The starting design is a helical minibinder of 82 residues, modelled against a metallo-beta-lactamase domain-containing protein from Acidobacteriota. It lies across a set of the target's strands and their adjoining loops.

Target: MITFDQSLSVYFNGEEIKVIHFPAGHTDGDSIIFFTTSNVIHMGDDFFSGSFPFVDLDSGGSVQGMAKNIGEIIPKISPGAKIIPGHGPISSIDDVKAYHRMLLGTTAFIQKKISARKSLAQIKKEGLPAEWKSWGEGFIKTDQWIDLVYLSLTKQKMGGRSRAH

Starting design: GIDDVLEAYRAAFRRLRKLDEPELQEAFEKMADESDFSEEEKEQFHQLWRILRRHLGSPRDVIIILILLLFLALHRRHHHHH

Folding the sequences together gives this model.
Amino acid sequence: MITFDQSLSVYFNGEEIKVIHFPAGHTDGDSIIFFTTSNVIHMGDDFFSGSFPFVDLDSGGSVQGMAKNIGEIIPKISPGAKIIPGHGPISSIDDVKAYHRMLLGTTAFIQKKISARKSLAQIKKEGLPAEWKSWGEGFIKTDQWIDLVYLSLTKQKMGGRSRAH
Amino acid sequence: GIDDVLEAYRAAFRRLRKLDEPELQEAFEKMADESDFSEEEKEQFHQLWRILRRHLGSPRDVIIILILLLFLALHRRHHHHH
């Protein structure tokens, strides 16, 4: 298995292809593919342009991992790159940066509520800051995103798995 | 231009991502058969598939990469490189 710090470069038909693997983000192992000659980046399900992503917690994904991975990829994006998201229009580095700010901002907001001992139900009743409202108009709605972030932040520490073996 | 190619791929990608691996393989082979690629070029795609499979954990991801590469390769064929 190729890890995040390992990459593959393949040359084919005038194109250079670089593959970068990320640890737990959307799932427990994701790849971002750079077509460096064309200056095209396929980010797939790691990047939903302008909307909340799906994060498969049951397959080892995490919201914190996704935020970390996006932050690490941004310096590798050349300014003119065309970026193919899992959902939404063909995007630019500015769109990836906005997505990263959303991941960090909504995660930090929900963490503060957890630290203030608010329940999941109360956090959902309060909702997210208005700046994130449009992000919940895609496949993952605001309430679902709050659920995913809350569970990602708390699930790893609670250890609620069955002990029956 | 490249923008038109990428929009075509993006539209296709929304449908492709719903397919399972055998359906994706069939879609790729159909797209390749409908192209003007020679038998040598088709063999090169198969060789690339074998290389990528050794290094990527997801066969789906390999096929999706090949489809995007096919779109990019067709775009590039409009350009004379002499």

Binder helix 4 takes the middle of the site, covering target Ile17, Ile33 and Phe35. On one side, helix 3 meets target Leu8 and Phe12; on the other, helix 1 runs over target Val40, His42, Lys82, Ile84 and Ile90. All structures and outcomes here are computed predictions, judged at the interface, and none has been measured. Each trial alters the best design so far, the incumbent.

## Trial 1: Position 44

The substitution is glutamine 44 to asparagine, in helix 3, where the glutamine rests against target Phe12. Next to the incumbent, the variant is predicted to bind far worse. It cannot be placed reliably on the target. Asparagine keeps the amide but is one methylene shorter and less suited to a helix, so either reach or helix stability may suffer.

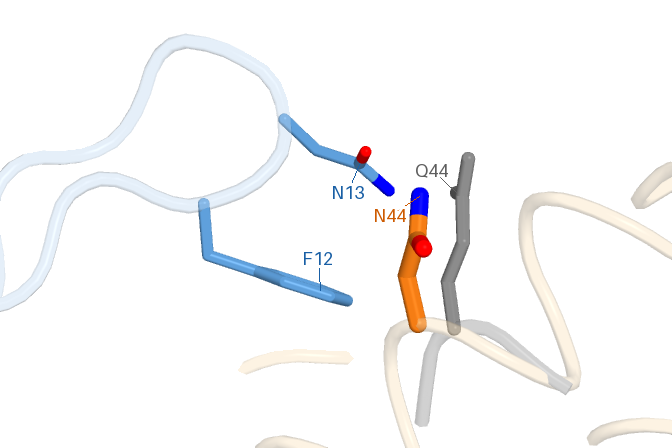
Glutamine 44 to asparagine beside target Phe12 and Asn13, with the old side chain gray, the new one orange and target residues blue. Only one of the repeated predictions is pictured each time, with dashes for its possible hydrogen bonds; some don't hold up in repeat predictions, and the text doesn't count them.

## Trial 2: Position 55

Also in helix 3, histidine 55 to phenylalanine replaces a ring that touches target Leu8. The computed call is that binding is flat. Phenylalanine keeps that contact and reaches target Ser7 and Val19, but the wider footprint brings no evident benefit. The histidine stays.

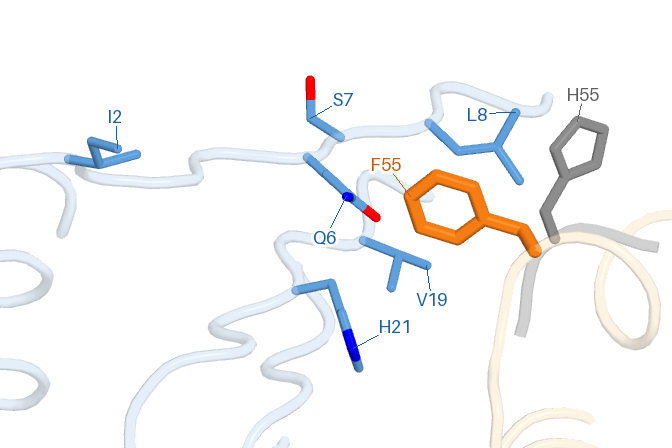
Histidine 55 to phenylalanine, with target Ser7, Leu8, Val19 and their neighbours.

## Trial 3: Positions 64, 65 and 69

Helix 4 takes isoleucine 64 to asparagine, isoleucine 65 to leucine and leucine 69 to methionine. Ile64 only grazes target His42, whereas Ile65 sits on target Ile33 and Phe35, and Leu69 nestles among target Phe12, Glu15, Ile17 and Phe35. The predicted outcome for binding is a steep decline. No dependable arrangement of the complex emerges. Reshaped central side chains or the new polar asparagine could be responsible, and the trial cannot separate them.

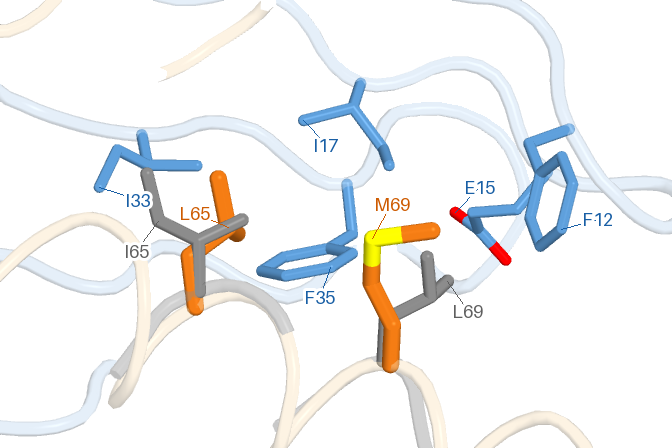
Leucine 69 to methionine and isoleucine 65 to leucine, with target Phe12, Glu15, Ile17, Ile33 and Phe35.

## Trial 4: Positions 7, 13 and 52

Glutamate 7 to glutamine and phenylalanine 13 to arginine, in helix 1, accompany leucine 52 to phenylalanine in helix 3. Glu7 brushes target Ile90, Phe13 leans on target His42, and Leu52 just reaches target Leu8 and Val10. Modelled binding with these substitutions improves.

Arg13 hydrogen-bonds to target His42 and the backbone of Pro85, Phe52 settles onto target Ile17 and Val19, and Gln7 remains peripheral. Elsewhere, binder Ile2 gains target Val40, and binder Ile65 trades target Phe35 for His42. Both the hydrogen bonds and the fuller hydrophobic cover plausibly help, though neither is tested alone. All three substitutions are carried forward.

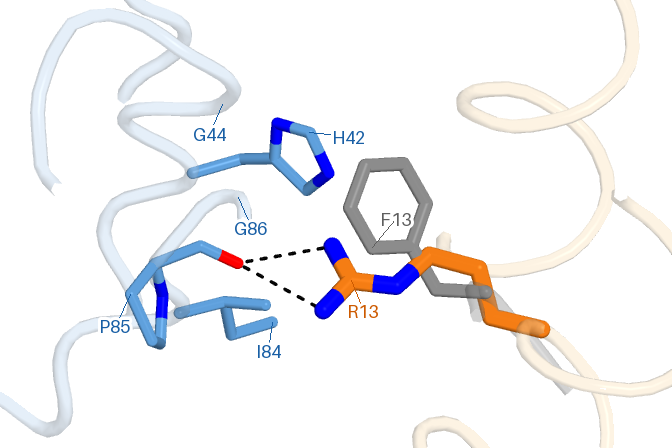
Phenylalanine 13 to arginine, with target His42, Ile84, Pro85 and Gly86.

## Trial 5: Position 72

Leucine 72 to glutamine alters a helix 4 residue lying against target Phe35 and Ser38. Swapped into the incumbent, it is predicted to impair binding severely. Glutamine hydrogen-bonds to target Glu15 and Ser38 but leaves Phe35, while binder Leu6 and Tyr9 lose target Val40 and His42, respectively. Polar partners apparently cannot repay the loss of nonpolar contact with that ring.

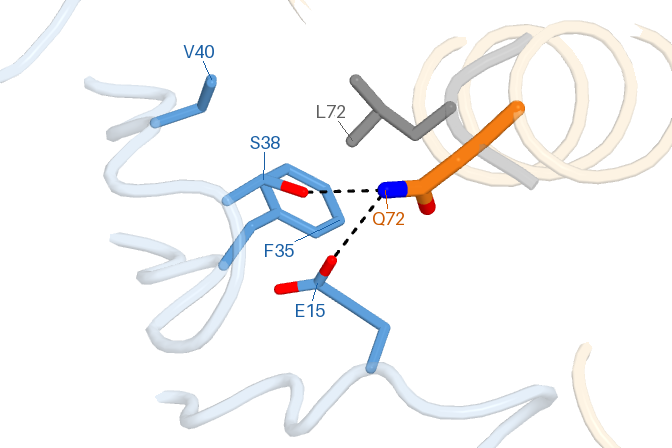
Leucine 72 to glutamine, with target Glu15, Phe35, Ser38 and Val40.

## Trial 6: Position 6

In helix 1, leucine 6 to alanine shortens a side chain spanning target Val40, Lys82 and Ile90. Compared with the incumbent, this variant is expected to bind much more weakly. Alanine reaches only target Ile90, and binder Ile2 also loses target Val40. Binder Asp3 gains contact with target Lys82, but the patch is probably left underfilled.

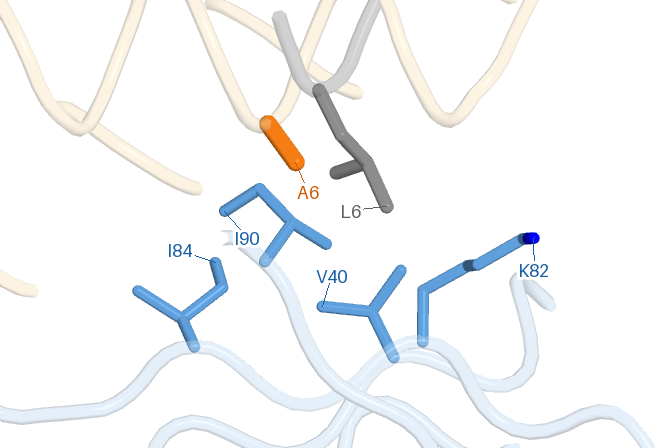
Leucine 6 to alanine, with target Val40, Lys82, Ile84 and Ile90.

## Trial 7: Position 45

Phenylalanine 45 to leucine removes a helix 3 ring that touches target Phe12. Here the call is that predicted binding is up. Leucine keeps the contact, and binder Phe37, in a loop, now joins it, although binder Tyr9 loses its hydrogen bond and contact with target His42. The smaller side chain may let the binder close more snugly around target Phe12. Leu45 enters the incumbent.

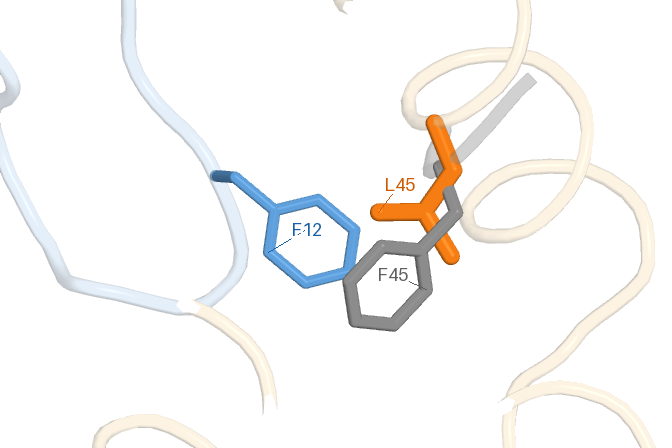
Phenylalanine 45 to leucine beside target Phe12.

## Trial 8: Position 72

Leucine 72 to isoleucine moves the branch point of the side chain facing target Phe35 and Ser38. The modelled outcome is essentially no change in binding. Isoleucine holds target Phe35 and lets go of Ser38. Taken with the glutamine result, this suggests that hydrophobic contact with the ring is what matters. Leucine is retained.

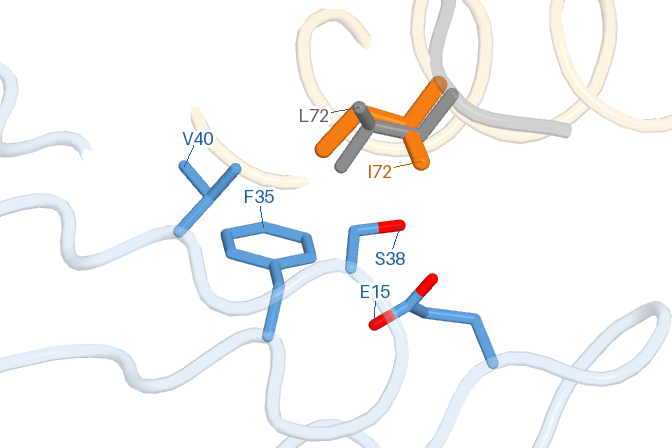
Leucine 72 to isoleucine, with target Glu15, Phe35, Ser38 and Val40.

## Trial 9: Position 48

Leucine 48 to isoleucine makes the same exchange in helix 3, where the leucine now contacts target Val10 and Phe12. Computed binding with isoleucine improves. Its partners are unchanged, so its own contacts do not explain the gain. A small resettling may: binder Leu56 gains target Ile33 and binder Ala73 gains target Phe12, while the backbone of binder His55 loses a hydrogen bond to target Ser31. Ile48 is carried forward.

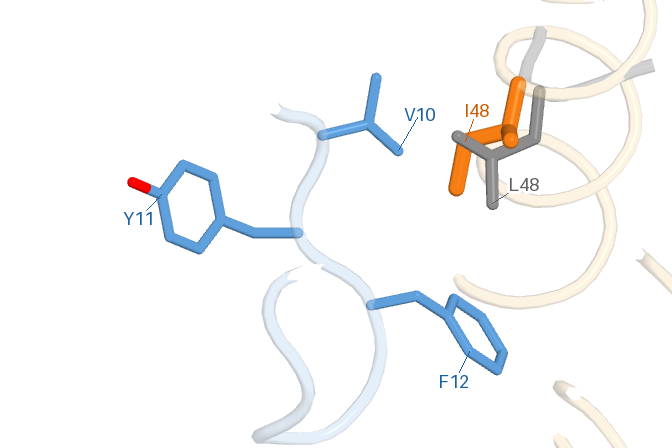
Leucine 48 to isoleucine, with target Val10, Tyr11 and Phe12.

## Trial 10: Positions 6, 10 and 51

This trial combines leucine 6 to threonine, arginine 10 to threonine and isoleucine 51 to phenylalanine. In helix 1, Leu6 covers target Val40, Lys82 and Ile90, while Arg10 touches target Ile90 and hydrogen-bonds to the backbone of Gly88. In helix 3, Ile51 meets target Val10. Introduced together, the substitutions are predicted to weaken binding greatly.

Thr6 loses target Lys82, and Thr10 gives up the hydrogen bond and scarcely reaches target Ile90, although Phe51 spreads over target Leu8, Val10 and Val19. Thinner contact along helix 1 would fit the alanine result, but no single substitution can be blamed.

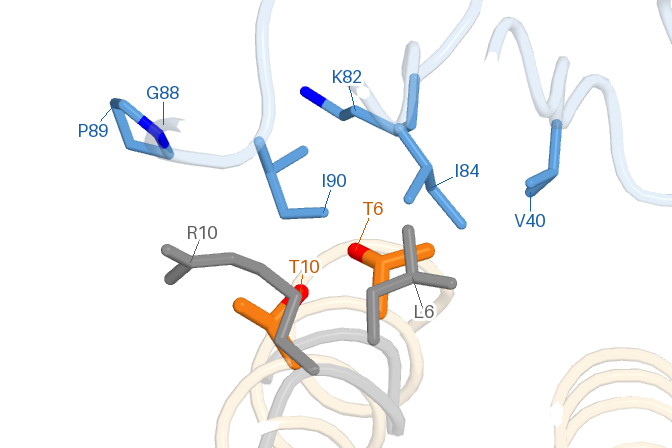
Leucine 6 and arginine 10 each to threonine, with target Val40, Lys82, Gly88 and Ile90.

## Trial 11: Position 9

Tyrosine 9 to isoleucine replaces a helix 1 ring that now rests on target Ile84. Against the incumbent, the variant's modelled binding is far worse. Isoleucine finds no lasting partner, and binder Leu68 loses target His42. Binder Leu6 and Ile65 pick up target Ile84 and Phe35, respectively, without compensating. The position probably needs the ring's reach.

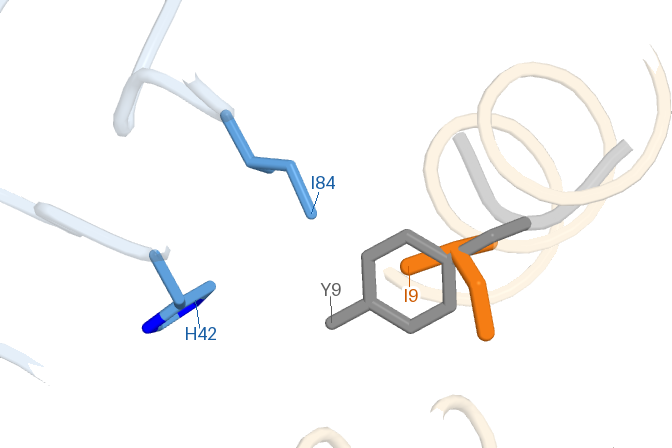
Tyrosine 9 to isoleucine, with target His42 and Ile84.

## Trial 12: Position 55

Histidine 55 to phenylalanine recurs in the altered helix 3, with the histidine still against target Leu8. The prediction is that binding stays level. This time phenylalanine contacts only that leucine, which either ring seems to cover adequately. The incumbent stands.

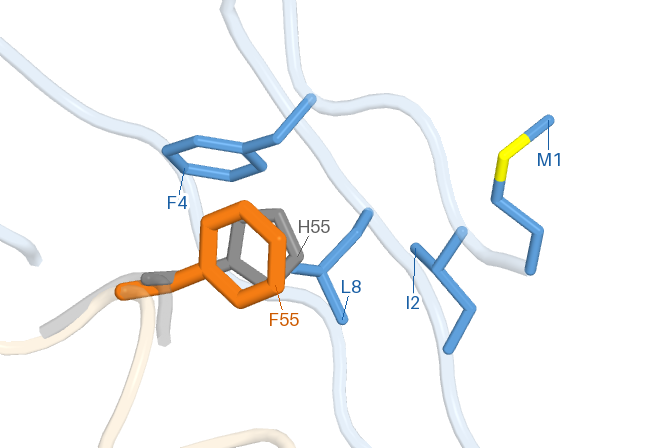
Histidine 55 to phenylalanine, with target Met1, Ile2, Phe4 and Leu8.

## Trial 13: Position 6

Leucine 6 to arginine changes the helix 1 residue over target Val40, Lys82 and Ile90. The expected outcome is a large decline in binding. The variant has no convincing placement on the target. Plausibly, a positive charge is poorly tolerated on a nonpolar patch beside a lysine.

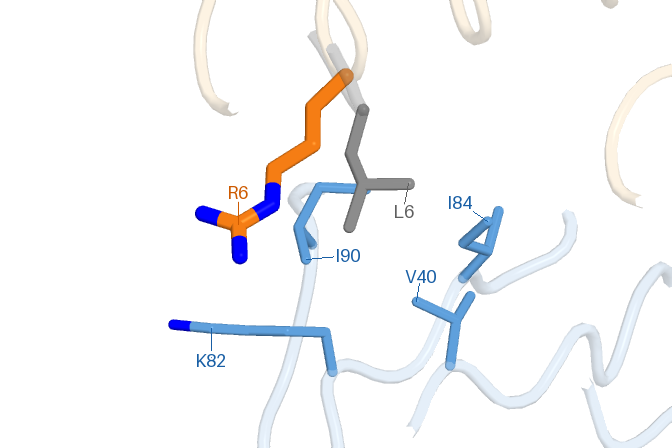
Leucine 6 to arginine, laid onto the earlier design's pose, with target Val40, Lys82, Ile84 and Ile90.

## Trial 14: Positions 37, 65 and 69

Phenylalanine 37 to tyrosine, in a loop, comes with isoleucine 65 to lysine and leucine 69 to arginine in helix 4. Phe37 touches target Phe12, Ile65 meets target Ile33, and Leu69 sits among target Phe12, Glu15, Ile17 and Phe35. Predicted binding with this set worsens sharply. No trustworthy pose remains. Burying two charges in the hydrophobic centre is a likely cause, though the tyrosine may contribute.

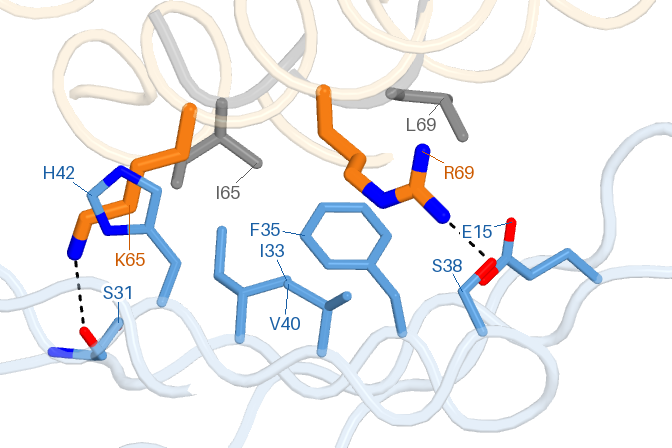
Leucine 69 to arginine and isoleucine 65 to lysine, with target Glu15, Ile33, Phe35 and their neighbours.

## Trial 15: Position 10

Arginine 10 to methionine replaces the helix 1 side chain that lies along target Ile90 and hydrogen-bonds to the backbone of Gly88. Placed in the incumbent, it boosts computed binding. Methionine forgoes the hydrogen bond but stays on target Ile90, which binder Gln7 now also engages. A long, uncharged side chain may cover that surface at a lower desolvation cost, with reach that threonine lacks. Met10 is kept.

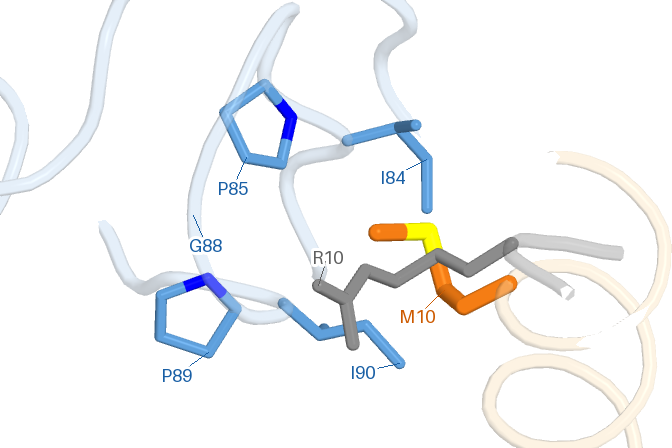
Arginine 10 to methionine, with target Gly88, Pro89, Ile90 and their neighbours.

## The resulting design

The best design carries Gln7, Met10, Arg13, Leu45, Ile48 and Phe52, and is predicted to bind far better than the start, with a confidently modelled interface.

Final design: GIDDVLQAYMAARRRLRKLDEPELQEAFEKMADESDFSEEEKEQLHQIWRIFRRHLGSPRDVIIILILLLFLALHRRHHHHH

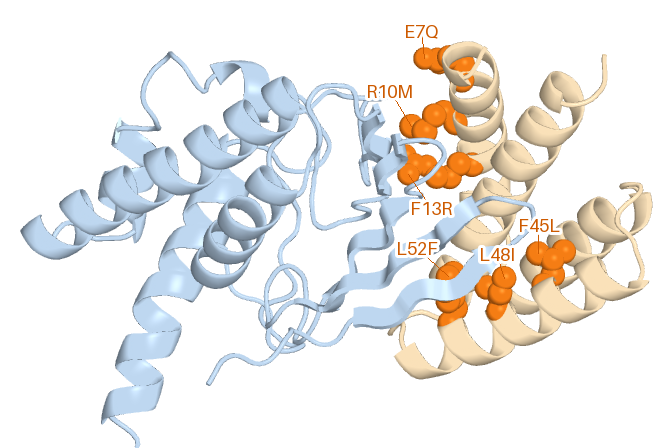
The whole final complex, with the target pale blue, the binder pale orange and side chains that differ from the start as orange spheres.

## What the target wants

The predictions favor a hydrophobic centre, with binder Ile65, Leu68, Leu69 and Leu72 covering the strands around target Phe35; isoleucine also serves at 72. Around target Phe12, fit seems to matter more than bulk, with glutamine preferred at binder position 44, leucine at 45 and isoleucine at 48. Helix 1 does best with leucine at 6, tyrosine at 9 and methionine at 10, spanning target Val40, Ile84 and Ile90. Binder Arg13, bonded to the backbone of target Pro85 and Gly86, and binder Phe52, over target Val10, Ile17 and Val19, are supported only as a set with Gln7.

The predictions argue against shortening binder positions 6, 9 or 44, putting a positive charge at 6 or a polar amide at 72, and, less cleanly, charging 65 and 69. An added hydrogen bond appears to be a poor trade here if it costs hydrophobic cover.